User: The target is a LysR-family DNA-binding transcriptional regulator from Burkholderiales.

Target sequence: MKLHQLRDFVAVASTGSLRAAARRLGLTQPSLSKSIQQLEKELGSALFERHARGAVLSFAGRAFLPRAETVLNELQRAASELQHLGGAGGHVNMAVSAAAALTALPEALTEFRRRYPDAAVRVVSGTFAVMFSELRAGALDFSIGPRPAVSLSEEFCVEQLFTNTRAVVCRAGHPLRHARSLGELTEAQWLVPGAMGLAAAEHDQVFLGLGLPVPRSVVQCEYPTALLSLLARTDMLAIVPRQYADARPFDSFLVEIPIGETLPGAEIVLIAKAAMPLTPAAEHMLTLLRRHIEYHVTAHRGGTQP

Starting binder: SESFEFSEDGDDSDANYREAIRALLYSDDPEKKKKALKVYGRRKGLDVDDPEEAKEAFQDLLLNRNSWN

All structures and changes in binding discussed here are computational predictions, unconfirmed by measurement. What does the candidate E2F/S67I do?

Model: It outperforms the starting binder in silico and becomes the current lead. In the binder's tail, S67 only grazes the target, whereas I67 rests against target A95 and F128 and forms a backbone hydrogen bond with G126. Binder L63 also gains backbone bonds to target F128 and A129. E2F loses hydrogen bonds to target Q205 and G209, so the tail seems the likelier source of the gain, though neither mutation is isolated.

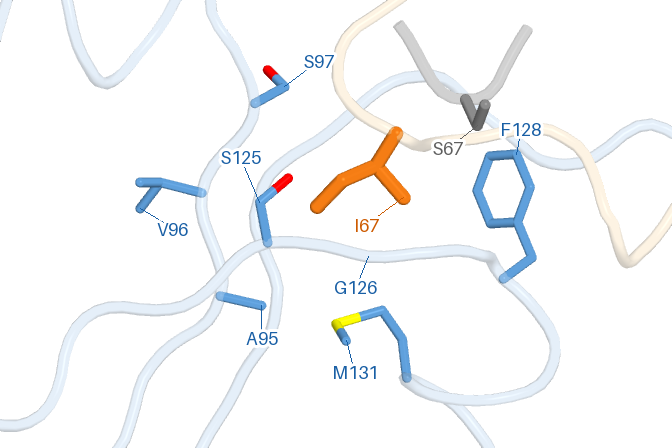
S67I is shown near target A95, G126 and F128, with the old side chain gray, the new one orange and target residues blue. In every panel, a dashed line is a polar contact in that particular model; the text follows the consensus of the predictions, so the two can differ.

User: What about N64M, in the third helix?

Model: This mutation is expected to enhance affinity and is kept. Both side chains only skim target T127. Binder L61 gains contact with target L198 while binder Y17 leaves target G197, but the contacts offer no clear explanation.

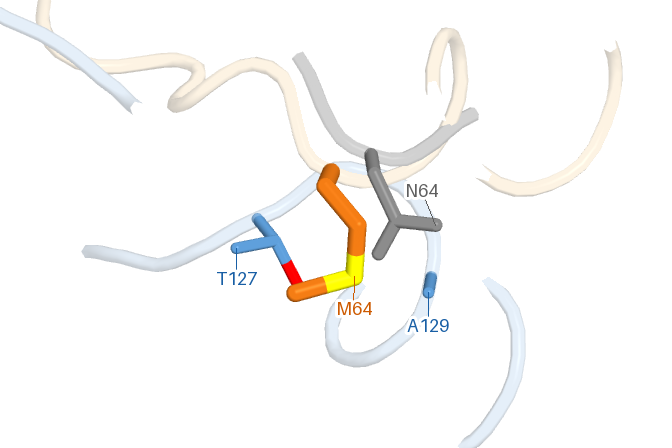
N64M is shown beside target T127 and A129.

User: How does N66S/I67Y fare in the tail?

Model: It underperforms the current lead in silico and is dropped. Y67 reaches further, touching target S143, I144 and G145 and hydrogen bonding to S143, but S66 loses the asparagine's bond to target S125. That loss, or the cost of fitting a bulky ring, may outweigh the added contacts.

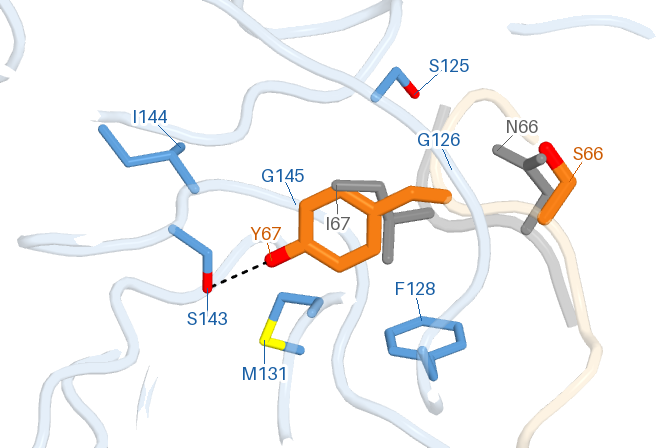
N66S/I67Y is shown among target S125, G126, F128 and S143.

User: And M64E?

Model: Predicted affinity is about unchanged, so M64 stays. Glutamate also just brushes target T127. Since a charged residue does as well here, methionine's earlier advantage probably does not come from hydrophobic contact.

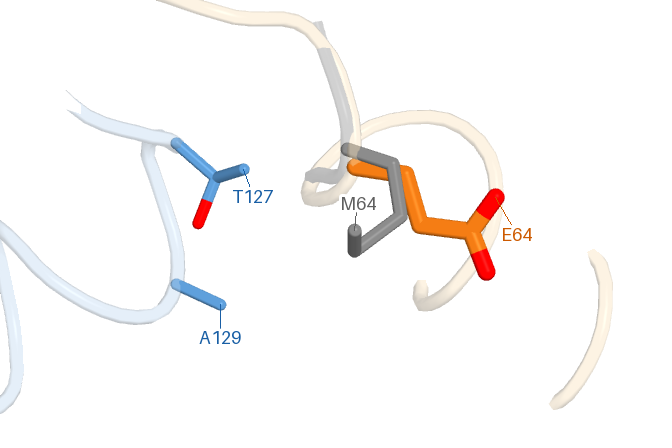
M64E is shown beside target T127 and A129.

User: What happens with Q59E/L61K/L62Q/L63E in the third helix?

Model: The candidate underperforms by a wide margin in silico and is discarded. No reliable bound arrangement emerges. In the current lead, the three leucines cover target A129, F132, V150 and L198, while Q59 hardly makes contact. Charged and polar replacements plausibly suit this greasy surface poorly, though their separate effects are unknown.

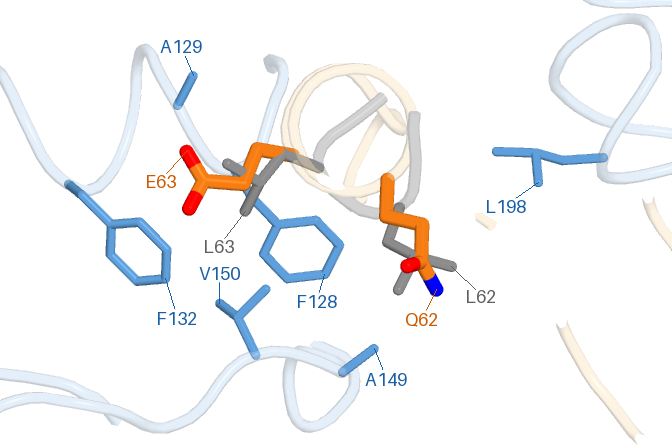
L62Q and L63E are shown near target F132, V150 and L198.

User: What about R22D/L25S/Y26S/N69A?

Model: These mutations are expected to reduce affinity sharply, so the current lead stands. Its first helix sets R22 against target D204, Q205 and L208, with L25 on target L198 and Y26 on target Q205. Its terminal N69 hydrogen bonds to target R166 and P193. The candidate cannot be placed with confidence, perhaps because aspartate repels target D204 and the small serines cover less surface.

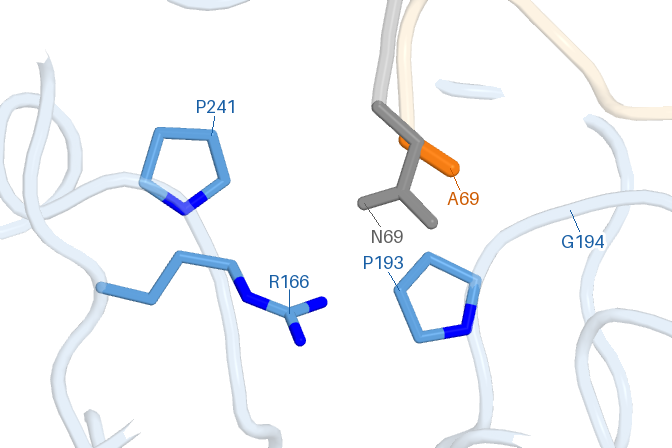
N69A is shown near target R166 and P193.

User: How does L25E/N66Y compare?

Model: It greatly underperforms in silico and is set aside, its position on the target uncertain. L25E puts a charge where the first helix meets hydrophobic target L198, and N66Y swaps the tail's hydrogen-bond partner for target S125 for a large ring. Either could be responsible.

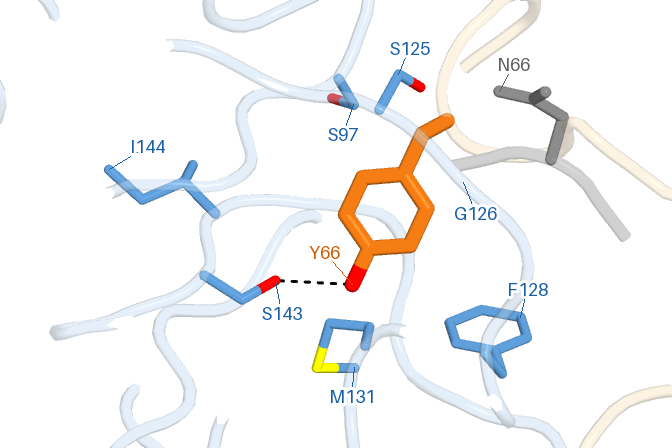
N66Y is shown among target S97, S125, G126 and F128.

User: And F2G/R65Y, near opposite ends of the binder?

Model: The pair is expected to reduce affinity substantially and is not kept. Y65 retains the arginine's contacts with target F128 and L198, but the salt bridge to target E202 becomes a hydrogen bond. F2, which in the current lead lies against target Q205 and G209, gives way to a glycine without lasting contact. Losing either the charge pair or that packing could matter.

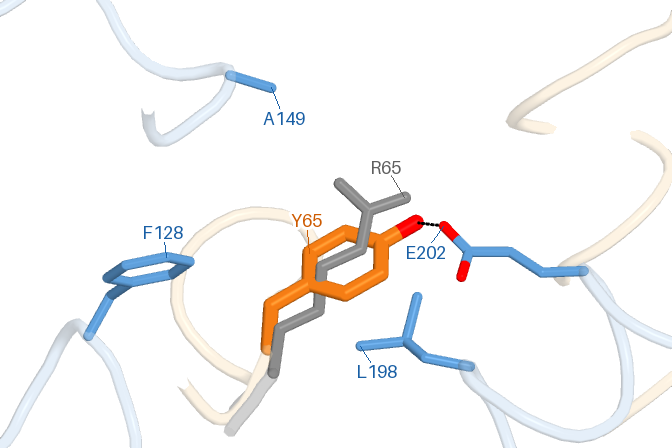
R65Y is shown with target F128, L198 and E202.

User: What does R18I/R65L do?

Model: In silico it underperforms heavily, leaving the current lead in place. The mutations remove the salt bridges from first-helix R18 to target D204 and from tail R65 to target E202, and no dependable complex is predicted. This candidate alone cannot say which matters more.

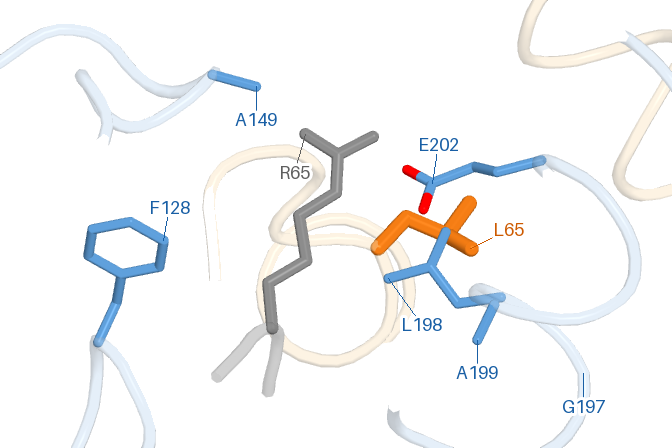
R65L, laid onto the earlier design's pose, is shown near target F128, L198 and E202.

User: How about L25W/L63Y/W68Y/N69Q?

Model: This set is expected to reduce affinity greatly and is dropped, with no convincing placement on the target. Larger rings may crowd the sites where L25 meets target L198 and L63 meets target F132 and V150. In the tail, tyrosine may fit less well than W68 against target P193, P224 and L227, and the longer glutamine may disturb bonding to target R166.

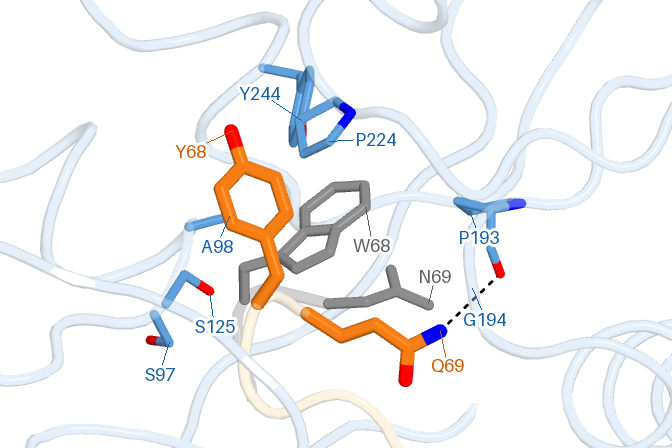
W68Y and N69Q are shown near target A98, P193 and P224.

User: What does R18I do alone?

Model: It roughly matches the current lead in silico and is not adopted. Isoleucine gives up the salt bridge to target D204 but keeps contact with A200 and adds A201, which may compensate. This suggests that R65L, alone or through the combination, drives the large loss with R18I/R65L.

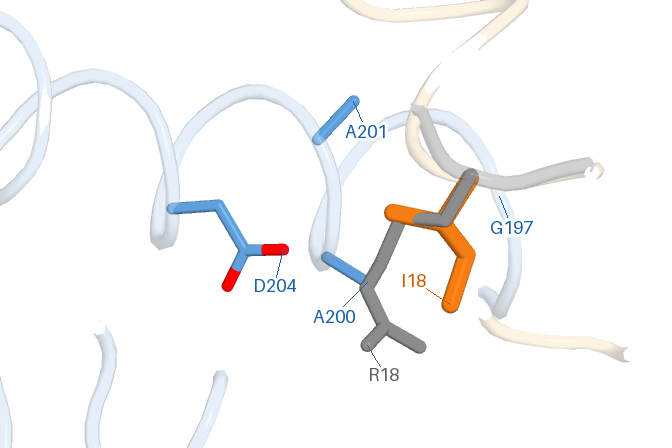
R18I is shown beside target A200, A201 and D204.

User: And S3F/R18I/K32I/N69A?

Model: Together they are expected to enhance affinity, and all four enter the current lead. I18 again sits on target A200 and A201. A69 loses the asparagine's side-chain hydrogen bonds but keeps a backbone bond to target R166 and contact with P193. Binder positions 3, in a loop, and 32, in the second helix, make no consistent contact before or after. The tail gains packing with target V96 and E222 but loses a backbone bond to A98, so no single cause stands out.

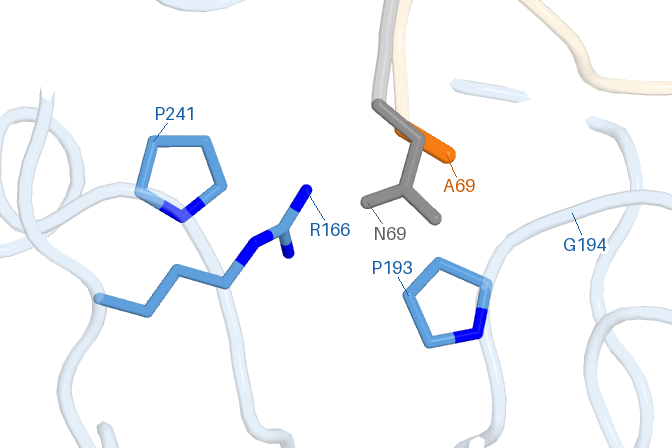
N69A is shown with target R166, P193 and G194.

User: What about W68F in the tail?

Model: Affinity is expected to stay about level, so W68 remains. Tryptophan touches target P193, E222, Y223, P224 and L227. Phenylalanine keeps P224 and shifts to target S97, A98 and S125, with a backbone bond to A98. The smaller ring appears to trade one set of contacts for a comparable one.

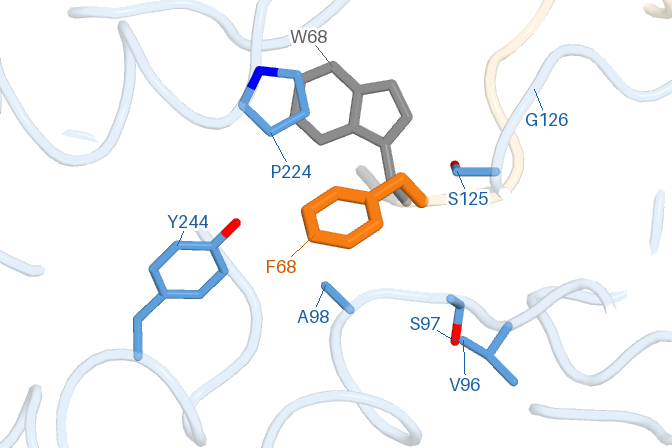
W68F is shown among target S97, A98, S125 and P224.

User: How does E5N/G10D/Y40F/L61M fare?

Model: It outperforms the current lead in silico and replaces it. In the third helix, M61 keeps the leucine's contact with target L198 and extends to G197. Binder Y17 and I18 gain contact with target M196, and binder F58 with target L198, although A69 loses its bond to target R166. Loop positions 5 and 10 and second-helix position 40 have no steady contact either way. Fuller coverage of the hydrophobic patch may explain the gain, but no mutation is isolated.

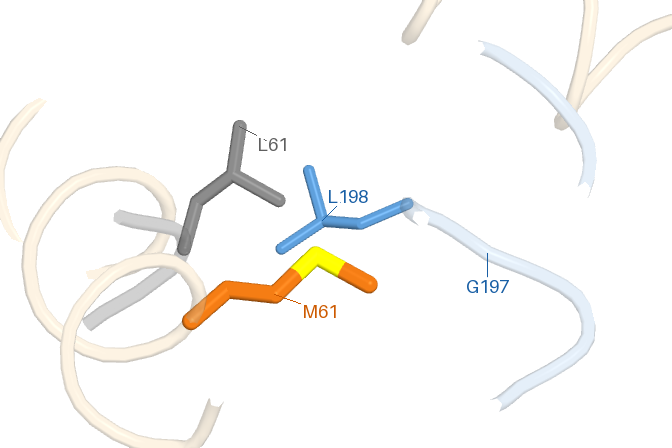
L61M is shown beside target G197 and L198.

User: Which design is best overall?

Model: The one carrying E2F/S3F/E5N/G10D/R18I/K32I/Y40F/L61M/N64M/S67I/N69A. It far outperforms the starting binder in silico, and its interface is predicted with confidence.

Its sequence is: SFFFNFSEDDDDSDANYIEAIRALLYSDDPEIKKKALKVFGRRKGLDVDDPEEAKEAFQDMLLMRNIWA

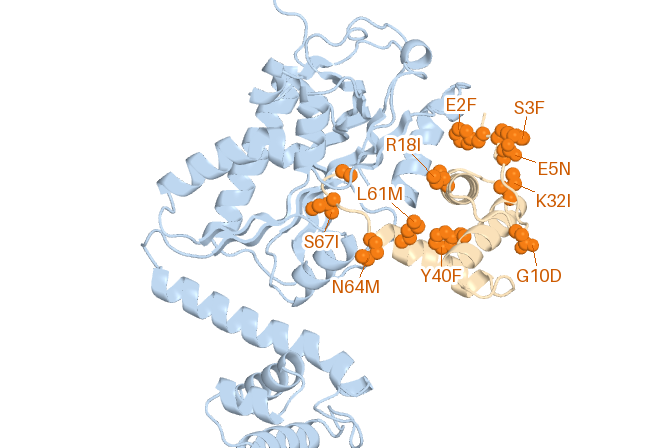
The whole final complex is shown with the target pale blue, the binder pale orange and side chains that differ from the start as orange spheres.

User: What does this target want from a binder?

Model: The predictions favor hydrophobic side chains around target M196, G197 and L198, supplied by binder Y17, I18, I21, L25, F58 and M61, with binder L62 and L63 covering target F132, A149 and V150. Binder R22 and Y26 meet target Q205, while position 18 accepts arginine or isoleucine.

They also favor backbone hydrogen bonds from binder positions 63, 65 and 67 to the target stretch from G126 to A129. The preferred tail has arginine at 65 to pair with target E202, asparagine at 66, isoleucine at 67 against target A95 and F128, and tryptophan or phenylalanine at 68.

The cautions come from combined mutations, so they are less certain for each position. The predictions disfavor removing the charge at 65, making the interface leucines polar, charged or much bulkier, pairing an acid at 22 with serines at 25 and 26, and putting tyrosine at positions 65 to 68.